# Nanobody substitutions against a DUF1048 protein

The target is a DUF1048 domain-containing protein from Bacilli.

Target sequence: MVLDKISDLLAEKKDWQEMQNRAKKLPKDFYQAYRSIQKYMFKMGATDWHIFNDIIELFELAVVDGRSPAEVLGDDVATFADKLLSDNKEDWRNKYRQALNDYFAQK

Starting nanobody, numbered sequentially along the chain: QVQLQESGGGLVQAGGSLRLSCAASGNSYSSGLMGWYRQAPGKEREFVAAIIRLSVTLYADSVKGRFTISRDNAKNTVYLQMNSLKPEDTAVYYCASKVGRYWGQGTQVTVSS

This is the structural model for those sequences.
Amino acid sequence: MVLDKISDLLAEKKDWQEMQNRAKKLPKDFYQAYRSIQKYMFKMGATDWHIFNDIIELFELAVVDGRSPAEVLGDDVATFADKLLSDNKEDWRNKYRQALNDYFAQK
Amino acid sequence: QVQLQESGGGLVQAGGSLRLSCAASGNSYSSGLMGWYRQAPGKEREFVAAIIRLSVTLYADSVKGRFTISRDNAKNTVYLQMNSLKPEDTAVYYCASKVGRYWGQGTQVTVSS
Repeated sequence: MVLDKISDLLAEKKDWQEMQNRAKKLPKDFYQAYRSIQKYMFKMGATDWHIFNDIIELFELAVVDGRSPAEVLGDDVATFADKLLSDNKEDWRNKYRQALNDYFAQK
Repeated sequence: QVQLQESGGGLVQAGGSLRLSCAASGNSYSSGLMGWYRQAPGKEREFVAAIIRLSVTLYADSVKGRFTISRDNAKNTVYLQMNSLKPEDTAVYYCASKVGRYWGQGTQVTVSS
């Protein structure tokens, strides 16, 4: 019981570290953009750290496609971040709604 | 093993519209990043559009303003609405997930002048 909770916390820390290491492999300009957006998102109350995997994956695609951070993020980087936060919140809301409805659909 | 299936391709006149669908199953669907690529005869496969989550999108310059990527996560499906089609849009269109880790078999789009 206590060991299970400690094991879960250690796994979460490992996942965070692996994600940050993946981000560090980005070209310098993309990595700097990632860190700036991550800082902003934490200030805006982000609680789902896995959203940062989505940003990394998009930047990896952009690198392969030969795009700069500006070409991906546009002129209003805060709007990009806000949209992603809103989408992530809606995605979790839909998952929770589905789980609730599934519970009552059982017989 | 192919778990992405494109549909909706066909022959259309320039200026016309088509809507592509990509049905995904199992590990091939990503609620994060999904995308469309295309390959014309004798050319390398090129990026067309990507969507991350619900509304964060990226488009190739050649299709921006004409194509719209969208998704329905409840149906594990990604769409590409193609408007104002041009002959240079003629290609096989591929759905892909996770930066091209999983690919569909493609659907042919032919735009006649």

All structures and binding effects here come from computation rather than measurement.

## Mutant 1

What happens when the starting binder takes Leu33Pro, Ile52Met and Val99Asn?

Prediction: The mutant ranks far worse. In the starting baseline, CDR1 Leu33, CDR2 Ile52 and CDR3 Val99 together cover the target's helical Asp54, Glu57, Leu58 and Leu61. Disturbing three nonpolar contacts at once may be too much, but the mutant cannot be placed reliably, so the cause is uncertain.

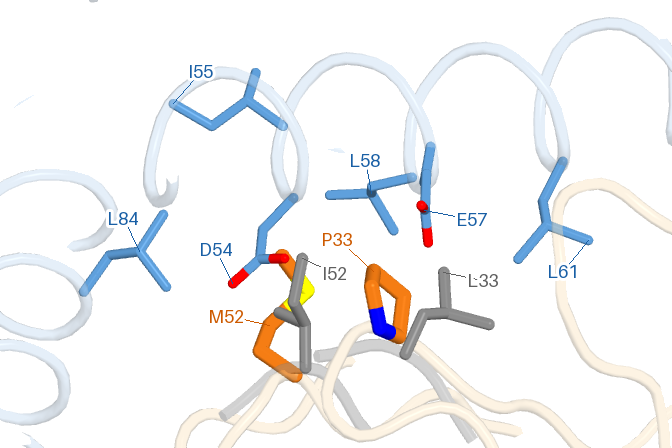
Ile52Met and Leu33Pro near target Asp54, Glu57, Leu58 and Leu61, with old side chains gray, new ones orange and target residues blue. Throughout, dashed lines are the polar contacts of just the one model drawn; some don't hold up in repeat predictions, and the text doesn't count them.

## Mutant 2

How do Met34Leu in CDR1 and Lys98Gly in CDR3 fare?

Prediction: The pair is computed to be favorable and enters the baseline. Neither residue at binder position 34 holds a lasting target contact, and position 98 only grazes target Glu57 either way. Binder Gly32, however, gains a backbone hydrogen bond to target Asp54. The loops may settle differently, though neither substitution can be credited alone.

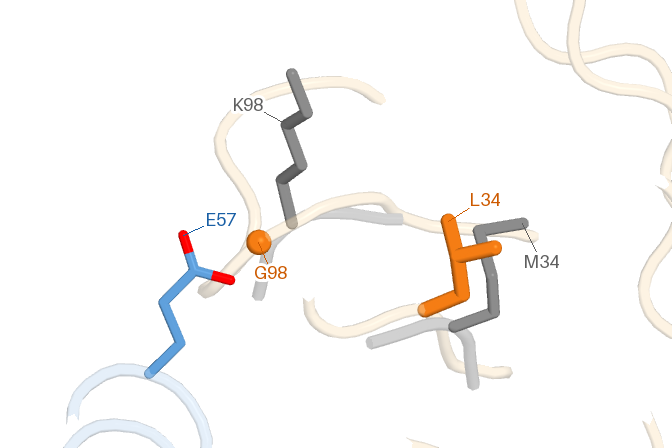
Lys98Gly and Met34Leu, shown with target Glu57.

## Mutant 3

What follows from Ser31Val, Leu54Ile and Gly98Asn?

Prediction: The ranking hardly moves, and the baseline stays. Binder position 31 gives up faint contacts with target His50 and Asp54. In CDR2, Ile54 reproduces leucine's contacts with target Asp87 and Glu90. Binder Asn98 adds a hydrogen bond to target Glu57, and a little extra packing appears elsewhere. More contacts need not mean a better design.

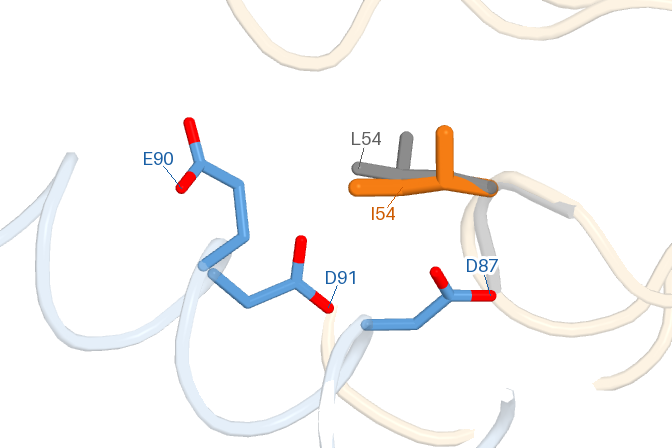
Leu54Ile beside target Asp87, Glu90 and Asp91.

## Mutant 4

Does combining Tyr29Arg with Ile52Leu make a difference?

Prediction: The calculation has no real preference, so neither is kept. Unlike tyrosine, CDR1 Arg29 reaches target His50, but it also approaches the positive target Lys95, which may offset that contact. Binder Leu52 meets target Asp54, Leu58 and Leu84 just as isoleucine does, while binder Leu58 loses touch with target Leu58.

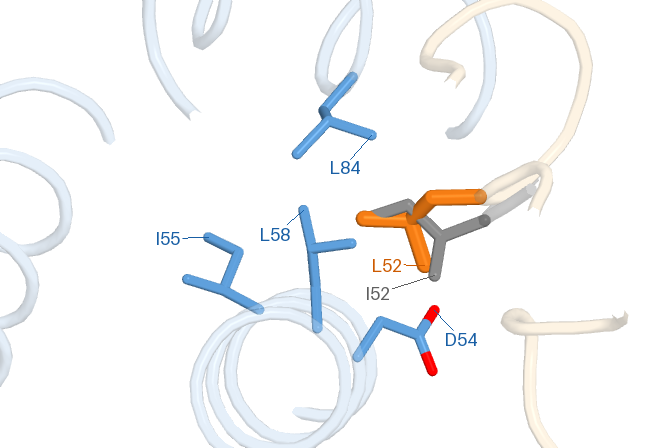
Ile52Leu among target Asp54, Ile55, Leu58 and Leu84.

## Mutant 5

And if Tyr29Arg is paired with Val99Pro?

Prediction: The effect is expected to be neutral, leaving the baseline unchanged. Binder Arg29 again lies near target Lys95, now without the His50 contact. Binder Pro99 rests against target Glu57 as valine does, suggesting that either compact nonpolar side chain can serve.

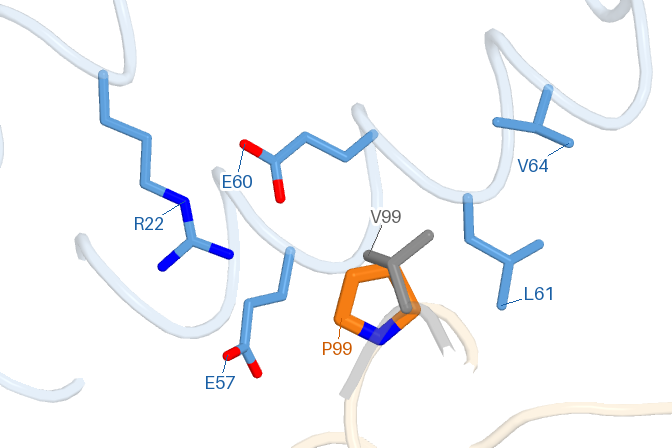
Val99Pro near target Glu57, Glu60 and Leu61.

## Mutant 6

What is the effect of Leu58Gln, Tyr59Gln and Val99Arg?

Prediction: These substitutions are expected to hurt and are dropped. Binder Gln58 adds hydrogen bonds to target Arg67 and the backbone of target Val72, but binder position 59 loses its backbone hydrogen bond to Arg67. Binder Arg99 forms a salt bridge with target Glu57 while nearing the like charge of target Arg22. Polar groups must shed water to pair up, so the new bonds may not repay these costs.

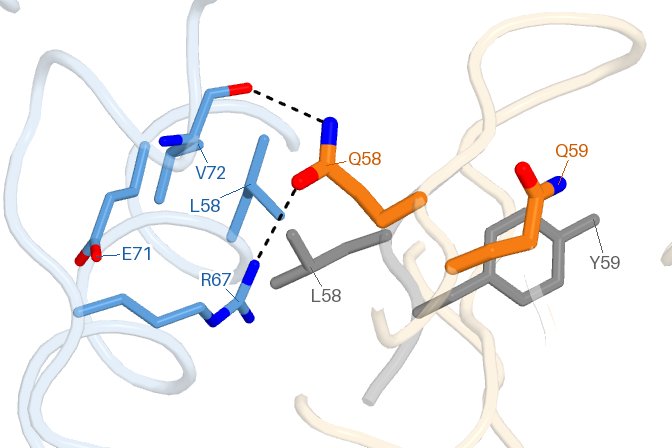
Leu58Gln and Tyr59Gln near target Leu58, Arg67, Glu71 and Val72.

## Mutant 7

Where do Leu33Ile and Ser55His leave the design?

Prediction: It ranks worse, so the baseline stands. Binder Ile33 retains target Glu57 and Leu58 but loses Leu61 and a backbone hydrogen bond to Glu57, perhaps because isoleucine branches closer to the main chain. CDR2 His55 preserves serine's hydrogen bonding to target Asp87, although neighboring binder Leu54 slips off target Glu90. Either change could be responsible.

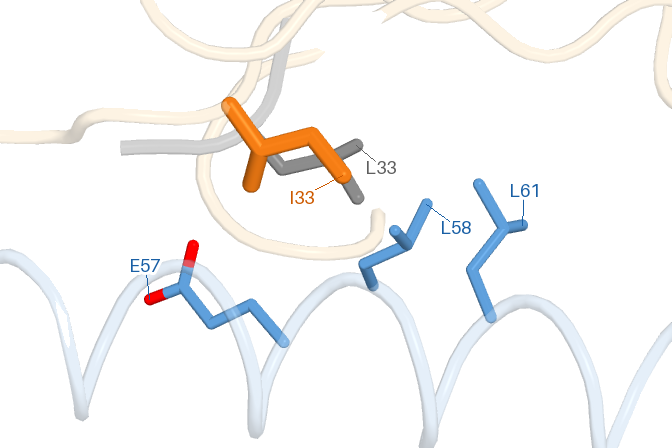
Leu33Ile facing target Glu57, Leu58 and Leu61.

## Mutant 8

How does the binder respond to Ile52Leu, Val56Ile and Val99Pro?

Prediction: The calculation favors this mutant, which becomes the baseline. Binder Leu52 keeps the same partners. CDR2 Ile56 meets target Phe80, Lys83 and Leu84 as valine does, and its extra carbon may fill that largely nonpolar patch more fully. Binder Pro99 now extends from target Glu57 to Glu60 and Leu61, while binder Leu58 parts from target Leu58. Only Val56Ile has not appeared in a neutral mutant, which is suggestive but does not isolate it.

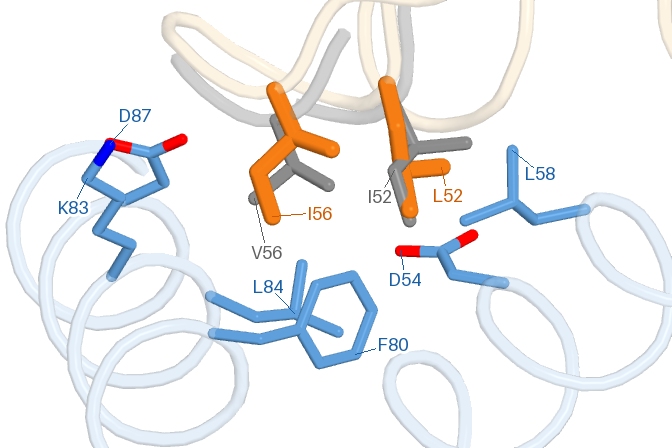
Val56Ile and Ile52Leu against target Asp54, Leu58, Phe80, Lys83 and Leu84.

## Mutant 9

What do Ser28Arg and Tyr29Arg do together in CDR1?

Prediction: The mutant ranks level with the baseline and is set aside. Binder Arg28, like serine, finds no stable partner. Binder Arg29 gains target His50 but again sits near Lys95. Added positive charge does not seem sufficient in itself, even against an acidic surface.

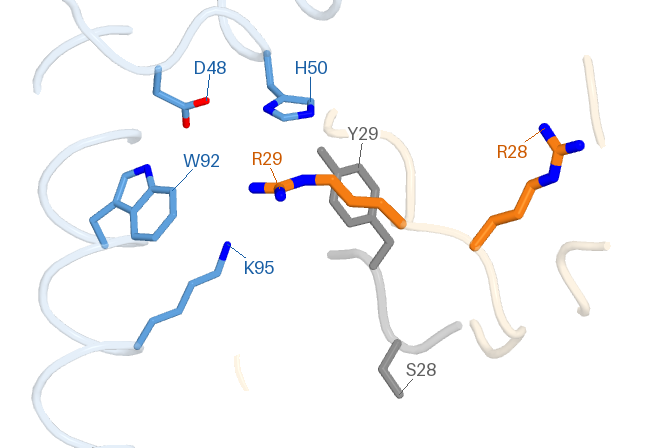
Tyr29Arg and Ser28Arg near target Asp48, His50, Trp92 and Lys95, with the old binder overlaid on the new pose.

## Mutant 10

What about Tyr29Arg with Gly32Ser and Gly100Pro?

Prediction: The combination is expected to help, and all three join the baseline. Binder Arg29 lies against target His50, this time without closely approaching Lys95. Binder position 32 only brushes target Asp54 before and after, and CDR3 position 100 stays clear of the target. The contacts explain little. Replacing two flexible glycines may steady the loops, but no substitution is isolated.

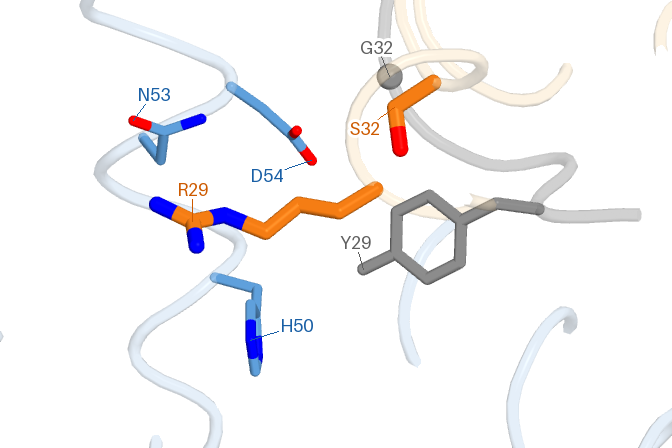
Tyr29Arg and Gly32Ser near target His50, Asn53 and Asp54, with the old binder overlaid on the new pose.

## Mutant 11

How do Ala50Ile, Tyr59Asp and Gly98Asp compare with the baseline?

Prediction: They are strongly disfavored, and none is retained. CDR2 Ile50 makes fuller contact with target Leu61, and binder Asp59 keeps the backbone bond to target Arg67. Binder Asp98, however, puts negative charge beside target Glu57. Binder Pro99 loses Glu57 and Glu60, and binder Leu52 loses target Leu58. Repulsion is plausible, since uncharged Asn98 is tolerated in mutant 3, though crowding by Ile50 could contribute.

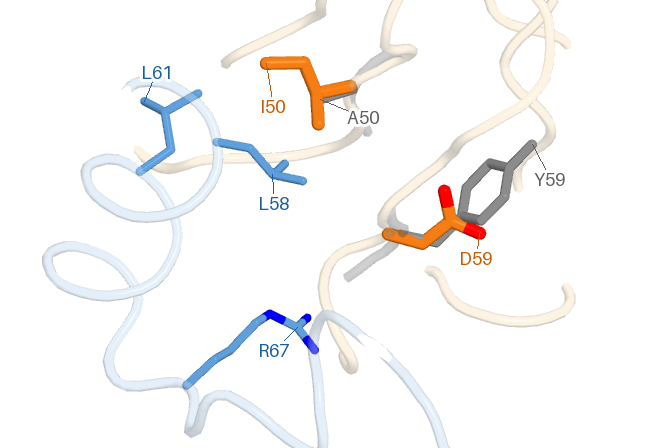
Tyr59Asp and Ala50Ile near target Leu58, Leu61 and Arg67.

## Mutant 12

What comes of Arg29Leu, Arg53Ala and Tyr59Asp?

Prediction: The set is computed to be highly unfavorable and is discarded. CDR2 Arg53 forms salt bridges with target Asp54 and Asp91 and a hydrogen bond with Asn88, whereas alanine merely touches Asp87. Binder Ser55 also loses its bonds to Asp87, and binder Leu29 misses target His50. Binder Asp59 keeps its backbone bond. Losing the arginine network is the likeliest cause, although Tyr59Asp also appears in the poorly ranked mutant 11.

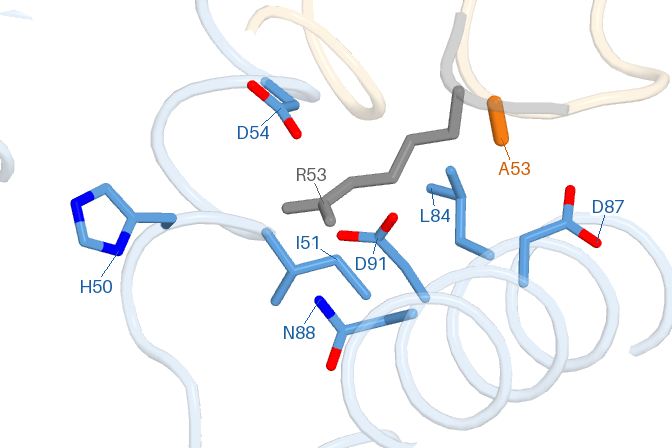
Arg53Ala amid target Asp54, Leu84, Asp87, Asn88 and Asp91.

## Mutant 13

What happens with Leu54Ile, Ile56Asp and Tyr59Phe in CDR2?

Prediction: This mutant ranks far below the baseline, which is retained. No reliable binding arrangement emerges, so new contacts cannot be read. Ile54 is tolerated in mutant 3, and phenylalanine retains the backbone through which binder position 59 bonds to target Arg67. Suspicion falls on binder Asp56, which would press a charge against target Phe80 and Leu84.

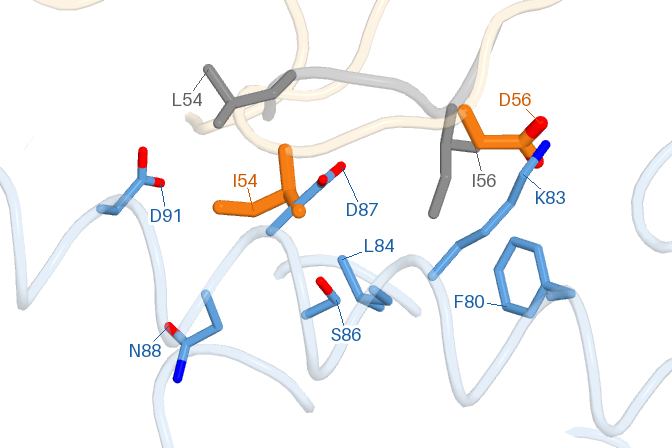
Ile56Asp and Leu54Ile near target Phe80, Lys83, Leu84 and Asp87, with the mutant overlaid on the earlier pose.

## Mutant 14

How does CDR2 fare with Leu54Phe, Ser55Val and Leu58Phe?

Prediction: The substitutions are expected to hurt greatly and go no further. Binder positions 54 and 55 both lose their hydrogen bonds to target Asp87. Phe54 scarcely reaches it, and Val55, lacking a hydroxyl, only leans on it and target Lys83. Binder Phe58 trades target Arg67 for Val72. A new salt bridge from binder Arg53 to Asp87 apparently cannot compensate.

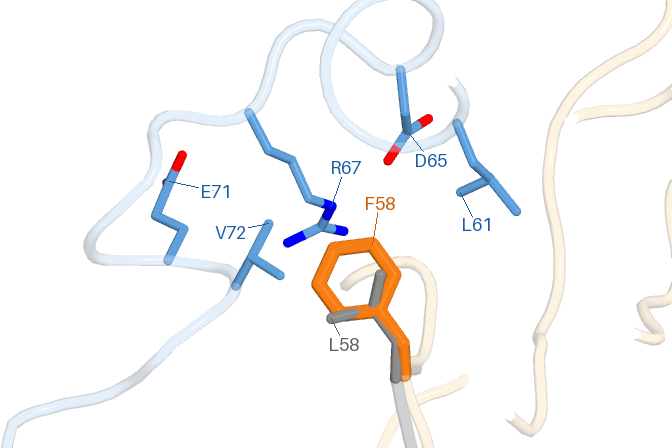
Leu58Phe near target Leu61, Asp65, Arg67 and Val72.

## Mutant 15

What results from Leu54Ile with Gly98Arg?

Prediction: The calculation heavily disfavors the pair, and the baseline holds. The binder shifts, taking Ile54 from target Asp87 and Glu90 to Phe80 and Lys83, while binder Arg98 meets target Asn53. Salt bridges form with target Asp48 and Asp87, but binder Leu33, Phe47 and Leu52 each lose a contact. Given Ile54's showing in mutant 3, the bulk of Arg98 is the likelier trigger.

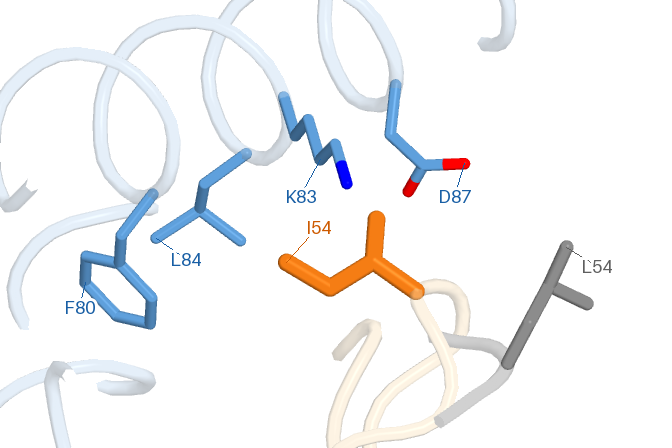
Leu54Ile near target Phe80, Lys83, Leu84 and Asp87, with the old binder overlaid on the new pose.

## Mutant 16

What is the effect of Leu52Val and Leu58Ala?

Prediction: The mutant ranks much worse, and neither is adopted. Binder Val52 no longer reaches target Leu84, and binder Ala58 only skims target Arg67. Binder Tyr59 loses its bond to Arg67, while binder Arg29 and Leu33 lose target His50 and Leu58, respectively. The shorter side chains probably leave gaps that loosen the wider interface.

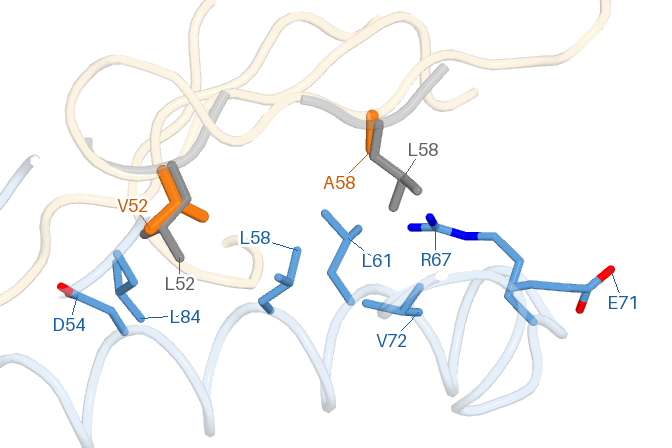
Leu52Val and Leu58Ala near target Asp54, Leu58, Arg67 and Leu84.

## What this target wants from a binder

The best design is mutant 10, which ranks far better than the start and has a confidently modelled interface. It carries Tyr29Arg, Gly32Ser, Met34Leu, Ile52Leu, Val56Ile, Lys98Gly, Val99Pro and Gly100Pro.

Final sequence: QVQLQESGGGLVQAGGSLRLSCAASGNSRSSSLLGWYRQAPGKEREFVAAILRLSITLYADSVKGRFTISRDNAKNTVYLQMNSLKPEDTAVYYCASGPPRYWGQGTQVTVSS

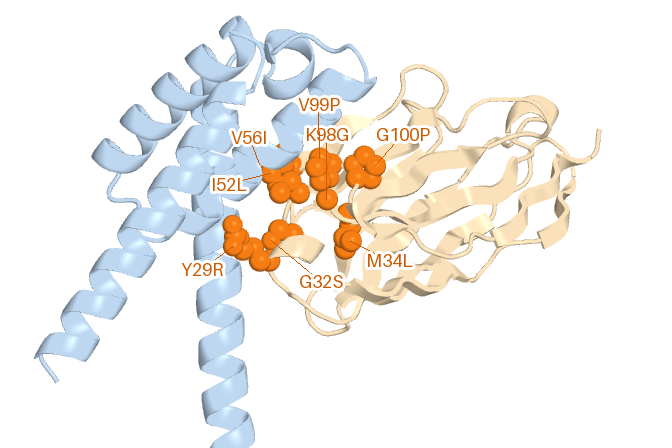
The final complex, with the target pale blue, the binder pale orange and side chains that differ from the start as orange spheres.

The predictions favor well-fitted nonpolar side chains against the target's helices. Binder Leu33, framework Phe47 and Pro99 gather around target Leu61. Binder Leu52 spans target Leu58 and Leu84, and binder Ile56 covers target Phe80 and Leu84.

They also favor keeping precise polar contacts: binder Arg53 with target Asp54, Asn88 and Asp91, and the binder's Leu54 backbone and Ser55 with target Asp87. At the target's Arg67 loop, they favor binder Leu58 and the backbone bond from Tyr59. Binder Arg29 at target His50, Asn73 at Asp91 and Arg101 at Glu57 add further modelled contacts, the last despite nearby target Arg22.

Judging from these combined substitutions, the predictions favor a small, uncharged residue at binder position 98. They argue against charge at 56 or 99, shrinking 52 and 58 together, and trading the Asp87 hydrogen bonds for nonpolar bulk or a new salt bridge.